Side-Chain Changes at the Interface of a Nanobody and a Paenibacillaceae Phage Protein

The starting design is a 114-residue nanobody (VHH), modelled against a Paenibacillaceae phage protein, or possibly one domain of it.

Target: MSDFTVIFTDDTELAEHEAVNKGYRNDVFVKIQEDYYNLKVYDIVRLKQDFESEVEAYGYYSVEPNLVLVTEVSTDNVMKIIAQLYEDGYFHHLKPVDKKIFDLV

Starting design: QVQLVETGGGLVQPGGSLRLSCTASGFTFSTGWMTWYRQAPGKQRELVAVITPDGNKTNYTDSVRGRFTISRDNTKNMVYLQMNSLKPEDTAVYYCNVINGDSWGQGTQVTVSS

This is the structural model for those sequences.
């Protein structure tokens, strides 16, 4: 039983294909009651690329609280992972986003 | 720690234009949804515009749609707000932020007076 809704703001087949190929998506929102949470979802290949780029540019990589590392950023896998995160109480540790942003996008 | 520095505000006559800039650091800029807010004296901070991380989608509150344009340059960690056809009602301190940020910069004052 779930009291959450997963929303992908870019839900075309082309967008999913490109997300899987690039190993990253940030169009993932989770609605729990009246609150919305944004996730940044990475596979390890892309996370390593971003780590190396950020360290080269700035000397460090800041791991954000809403970063989730998965084996594949496909819609089906992300939906399964979010269900598990919800059951594990993961969203208790995040701050929700301004819900007015969601009205605009 | 997220840091935001807003610039480009000033005094302008109705119908004038201004371009605001925001420099952002302390997060991976190219993956962040960026926003502009404004706060007039005695009012709550209100959302003005939003832009996706890749810059491909934007949206605006109704009162500025068609007059304001949000844009970003991910190579410079900058977000911009081009404000055209300014009205006295646009007078406010303008702030940028990332969508999950709870730290705010000093903002930049925009004053539109006849």
């Amino acid at each position: 039983m779930s009291d959450f809704t997963v929303i992908f703001t870019d839900d075309t087949e082309l967008a999913e294909h490109e997300a899987v190929n690039k190993g990253y998506r940030n169009d993932v929102f989770v609605k729990i009651q009246e609150d919305y949470y944004n996730l940044k979802v990475y596979d390890i290949v892309r996370l390593k690329q971003d780590f190396e780029s950020e360290v080269e540019a700035y000397g460090y990589y800041s791991v954000e609280p809403n970063l989730v590392l998965v084996t594949e950023v496909s819609t089906d896998n992300v939906m399964k992972i979010i269900a598990q995160l919800y059951e594990d109480g993961y969203f208790h540790h995040l701050k929700p986003v301004d819900k007015k942003i969601f009205d605009l996008v | 720690q997220v840091q935001l520095v807003e610039t480009g505000g000033g005094l302008v006559q109705p119908g004038g234009s201004l371009r605001l800039s925001c420099t952002a650091s302390g997060f991976t800029f190219s993956t962040g949804w960026m926003t502009w807010y404004r706060q007039a004296p005695g009012k709550q901070r209100e959302l003005v515009a939003v832009i996706t991380p890749d810059g491909n989608k934007t949206n605006y509150t109704d009162s500025v749609r068609g007059r304001f344009t949000i844009s970003r340059d991910n190579t410079k960690n900058m977000v911009y707000l081009q404000m055209n056809s300014l009205k006295p009602e646009d007078t406010a301190v303008y702030y940028c932020n990332v969508i999950n940020g709870d730290s705010w910069g000093q903002g930049t004052q925009v004053t539109v007076s006849s």

Numbering is sequential along each chain rather than by an antibody scheme. All structures here are computed, and every outcome is an assessment of a modelled interface, not a measurement.

In CDR1, binder T31 hydrogen-bonds to target Y24 and K40, while W33 lies against target T9, F29 and V105. In CDR2, P53 rests on target N26, and V50 and N59 meet target L104. In CDR3, I99 sits among target F29, N38, V97 and I101, and D102 forms a salt bridge with target K95. From the framework, Y37 hydrogen-bonds to target D98, and L47 covers target K100, I101 and L104. Each trial alters the binder and is compared with the reference, the best design so far.

1. W33Y is inferior by the score. Tyrosine keeps the contact with target F29 and hydrogen-bonds to T9, but gives up tryptophan's contact with V105 and its bond to the N26 backbone. The smaller ring probably cannot span the same surface.

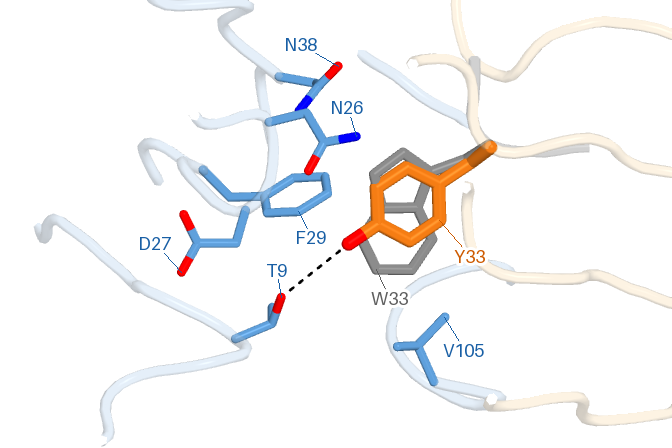
W33Y with target T9, N26, F29 and V105, showing the old side chain in gray, the new in orange and target residues in blue. Dashes in these pictures mark polar contacts in a single prediction; the text counts only contacts that most of the models share.

2. With F27Y in CDR1, predicted affinity falls. Phenylalanine only grazes target E64, whereas tyrosine lies against it and makes a backbone hydrogen bond to target E54. Binder T31, however, stops packing against target K40, which may offset those gains.

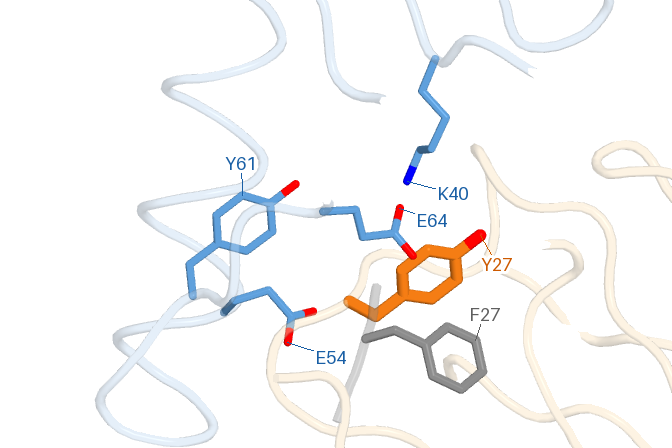
F27Y with target K40, E54, Y61 and E64.

3. F27Y/T35I/D102I underperforms in silico. The pose shifts, and Y27 merely brushes target E54 and E64. In CDR1, I35 contacts target I101 as threonine did, while I102, lacking a charge, forfeits the salt bridge to target K95. The bond from binder Y37 to target D98 also disappears. The cost cannot be assigned to one change.

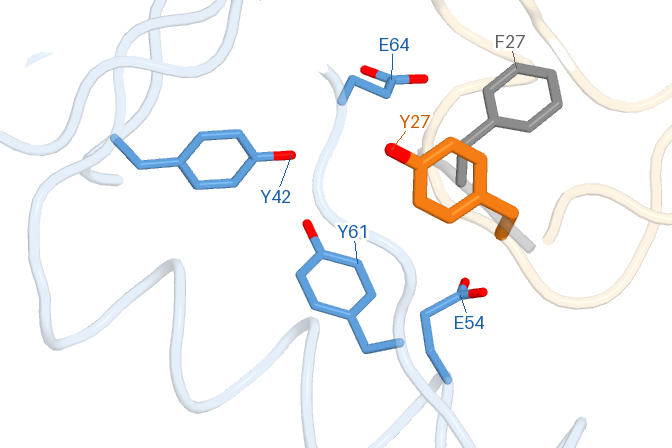
F27Y with target E54, Y61 and E64, the old binder laid onto the new pose.

4. I99V is predicted to diminish binding. Isoleucine contacts target F29, N38, V97 and I101, but the valine variant cannot be placed reliably. Valine is just one carbon smaller, which suggests that this largely nonpolar site needs to be filled closely.

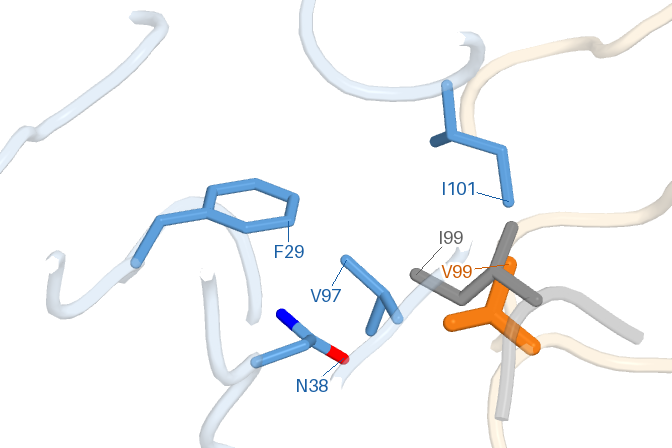
I99V with target F29, N38, V97 and I101.

5. The predicted effect of I99D is strongly negative. No dependable pose emerges, so the explanation is an inference: aspartate would remove isoleucine's nonpolar surface and place a charge beside target F29, V97 and I101, which cannot compensate for its lost hydration.

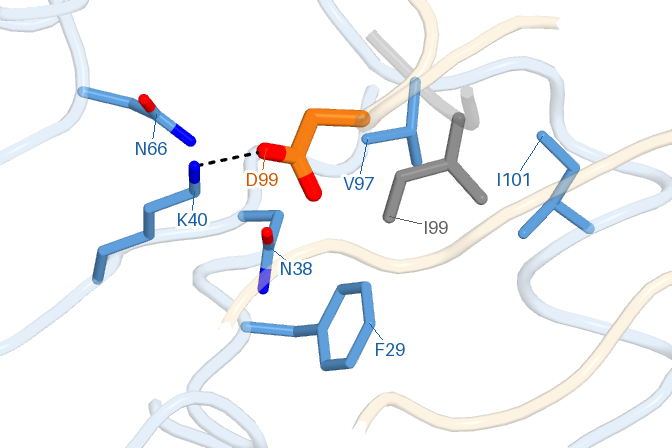
I99D with target F29, N38, K40, V97 and I101.

6. W33Y/I99D/N100E is far inferior by the score. The binder's placement is again uncertain. The first two changes are each unfavorable alone and could account for the result, so little is learned about glutamate at CDR3 position 100, where asparagine only skirts target E64, N66 and V97.

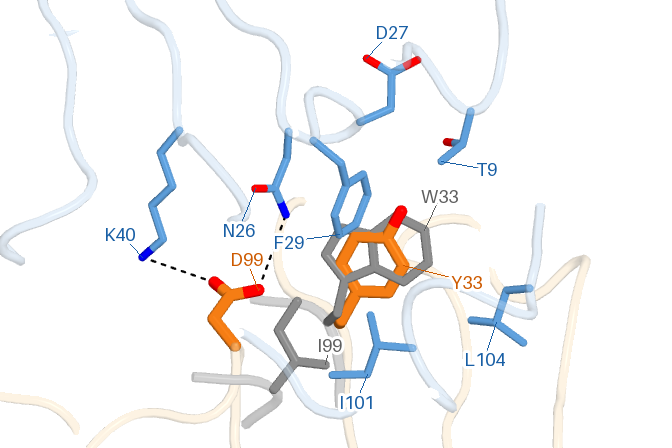
W33Y and I99D with target T9, N26, F29, K40 and I101.

7. Predicted affinity falls sharply with W33Q. The model finds no trustworthy arrangement for the complex. Glutamine can donate a hydrogen bond, as tryptophan does to the target N26 backbone, but has no flat face for target F29. Together with the milder cost of tyrosine, this points to a need for a large aromatic ring.

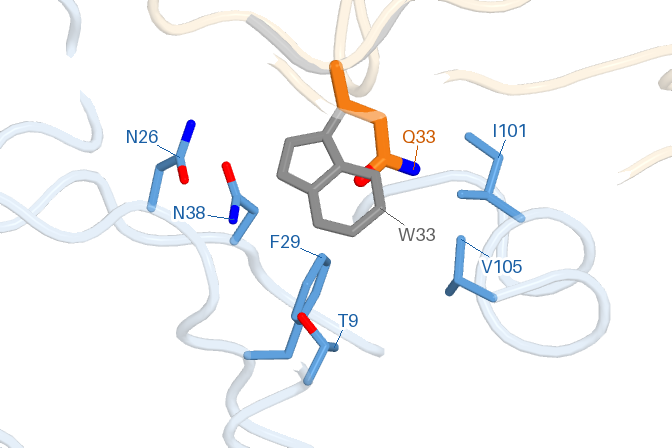
W33Q with target T9, N26, F29 and V105, the variant laid onto the earlier design's pose.

8. T28F/P53Q/D102T underperforms the reference in silico. It puts a bulky ring in CDR1 where threonine lightly touches target K40, E54, Y61 and E64, replaces the proline on target N26, and removes the charge that pairs with target K95. The pose is too uncertain to show which change matters.

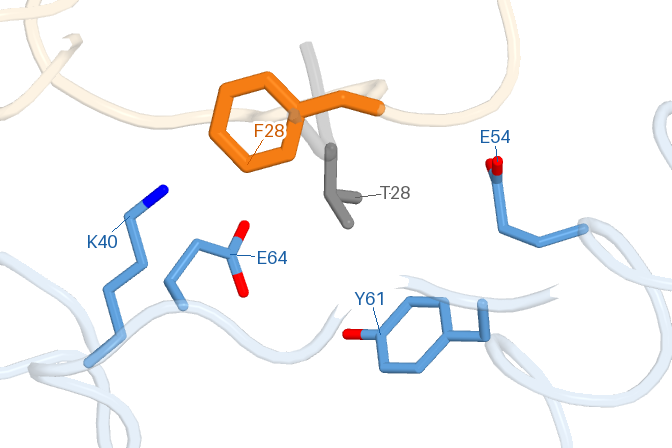
T28F with target K40, E54, Y61 and E64.

9. N100T is superior by the score and becomes the reference. Like asparagine, threonine makes only glancing contact with target E64, N66 and V97, now adding N38. These contacts hardly explain the gain, though a β-branched residue might steady CDR3 beside binder I99.

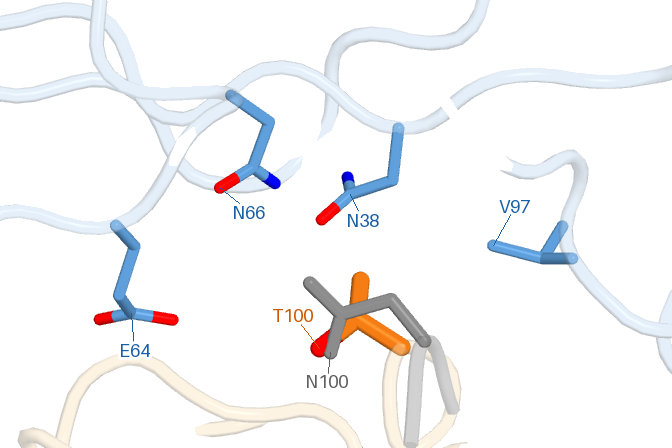
N100T with target N38, E64, N66 and V97.

10. N59S is predicted to boost binding, and joins N100T in the reference. Serine still rests on target L104 but lacks asparagine's hydrogen bond to its backbone, and binder T31 loses its backbone bond to target Y24. Binder V50, meanwhile, gains contact with target I101. The shorter side chain may let CDR2 settle closer to this nonpolar patch.

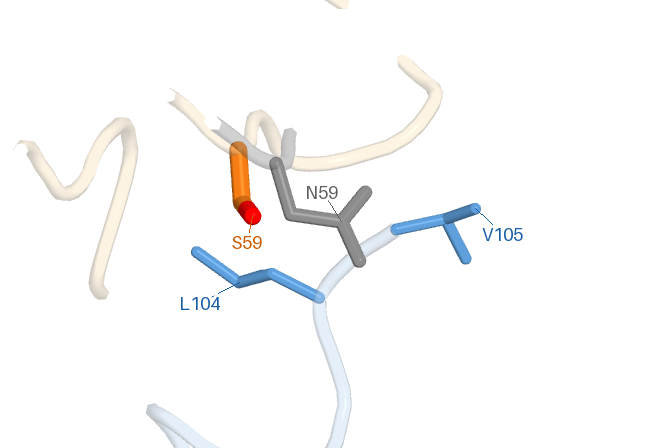
N59S with target L104 and V105.

11. F27L/T28V/I99A is predicted to diminish binding greatly. L27 stays at the fringe of target E64, and V28 gains packing on target E54 and Y61. Alanine, however, loses isoleucine's contacts with target F29 and N38 and scarcely reaches V97 and I101. Given the cost of valine there, position 99 is the likeliest cause, although this trial does not isolate it.

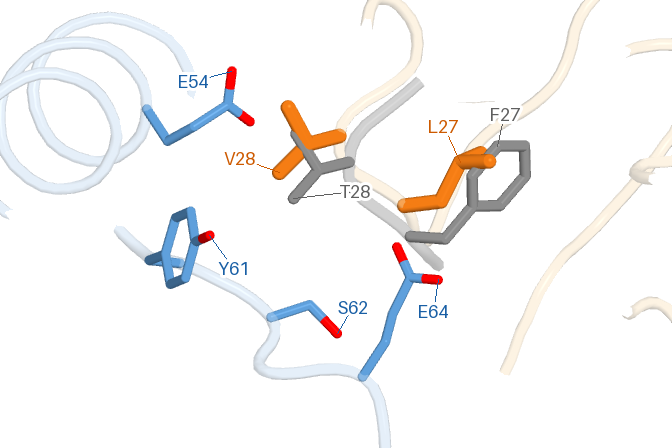
T28V and F27L with target E54, Y61, S62 and E64.

12. For T58W/I99K/T100S, the predicted effect is strongly negative. The complex has no reliable pose. The two replaced threonines make only marginal contacts, T58 of CDR2 with target V105, whereas lysine would bring a charge into isoleucine's nonpolar site. That reading agrees with I99D, but the other changes may contribute.

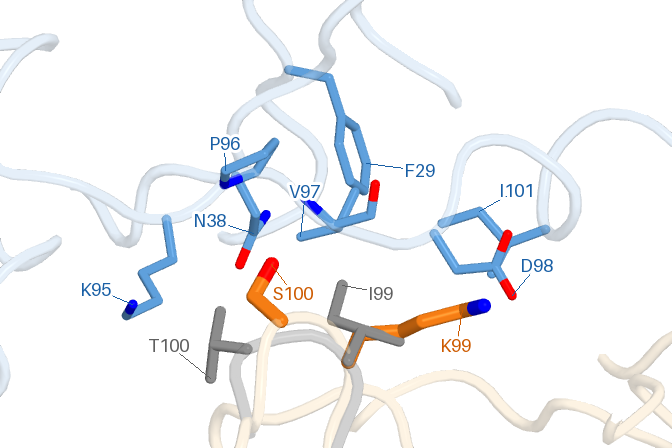
I99K and T100S with target F29, N38, V97 and I101, the variant laid onto the earlier design's pose.

13. T28R is inferior by the score. Where threonine makes only light contact, arginine lies against target Y61 and forms salt bridges with the helix residues D50 and E54. The contacts do not explain the loss. Possibly these charge pairs fail to repay the cost of desolvating and ordering a long side chain.

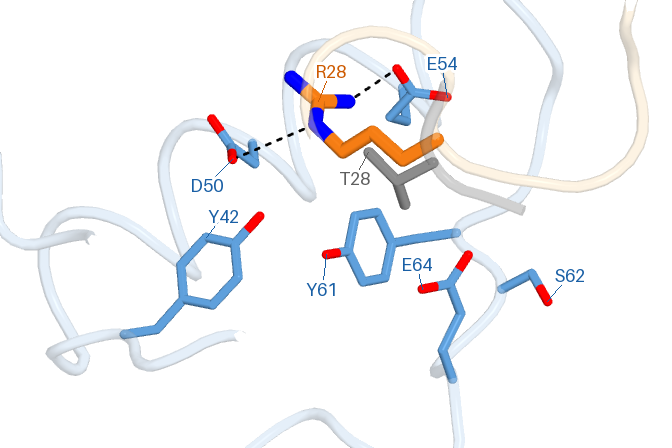
T28R with target D50, E54, Y61 and E64.

14. F27I lowers predicted affinity. Isoleucine, like phenylalanine, only grazes target E64. Elsewhere, binder S59 gains a hydrogen bond to the target L104 backbone while V50 loses its packing on that residue, an exchange that may favor the reference. Nothing at position 27 itself accounts for the result.

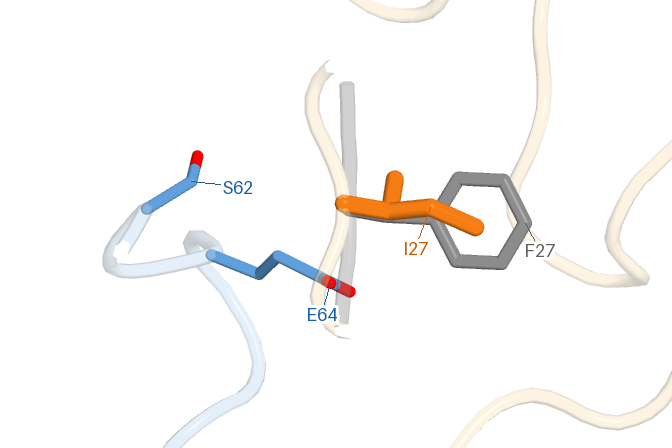
F27I with target S62 and E64.

15. F27K/G32S/P53Y outperforms the reference in silico, and all three changes are carried forward. Lysine hydrogen-bonds to the target S62 backbone and lies against E64, whose charge should suit it. In CDR1, serine supplies a hydrogen bond to target K40 that glycine lacks. Tyrosine extends proline's contact with target N26 across the Y24–D27 loop, and binder T31 and W33 gain backbone bonds to that loop. The credit cannot be divided among the changes.

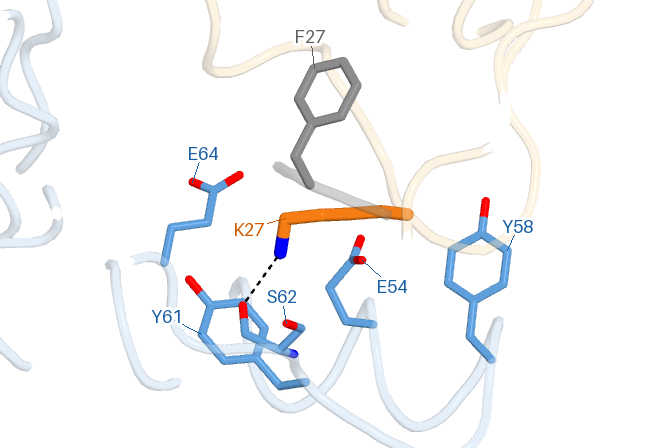
F27K with target E54, Y61, S62 and E64, the old binder laid onto the new pose.

16. With Y53D, predicted affinity falls steeply. Aspartate hydrogen-bonds to target N26 but abandons Y24, R25 and D27, and binder W33 loses its packing and backbone bonds at N26 despite gaining another bond there. Broad coverage of this loop appears to matter, and a negative charge near target D27 may add to the cost.

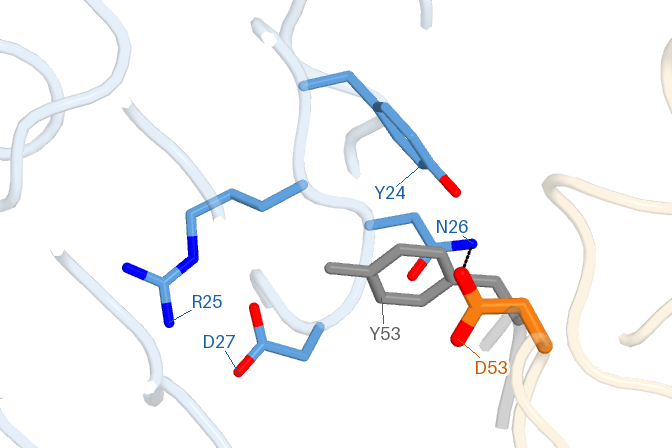
Y53D with target Y24, R25, N26 and D27.

The best design overall is that of trial 15, which carries F27K/G32S/P53Y/N59S/N100T. It is far superior to the starting design by the score, and its interface is predicted with confidence.

Final design: QVQLVETGGGLVQPGGSLRLSCTASGKTFSTSWMTWYRQAPGKQRELVAVITYDGNKTSYTDSVRGRFTISRDNTKNMVYLQMNSLKPEDTAVYYCNVITGDSWGQGTQVTVSS

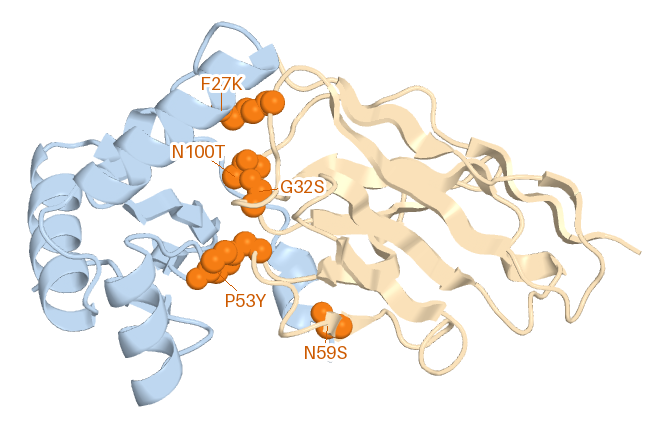
The whole final complex, with the target pale blue, the binder pale orange and the side chains that differ from the start as orange spheres.

The predictions favor a binder anchored around target F29 by tryptophan at position 33 and isoleucine at 99, where every replacement tried fares worse. At binder position 53, tyrosine spread over the target's Y24–D27 loop is strongly preferred to aspartate. Serine at 59 and threonine at 100 each improve on asparagine.

Around this core, binder L47 and V50 cover target I101 and L104, while T31 and S32 bond to target K40, K27 to S62, Y37 to D98 and D102 to K95. These pairings belong to the best model, but none is tested alone. Binder D54 lies near the like-charged target D10, a possible liability left unexplored.

The predictions argue against shrinking or charging position 99, reducing the ring at 33, and placing tyrosine or isoleucine at 27 or arginine at 28. On this target they favor close nonpolar fit and broad loop coverage, while an added hydrogen bond or salt bridge does not by itself ensure a gain.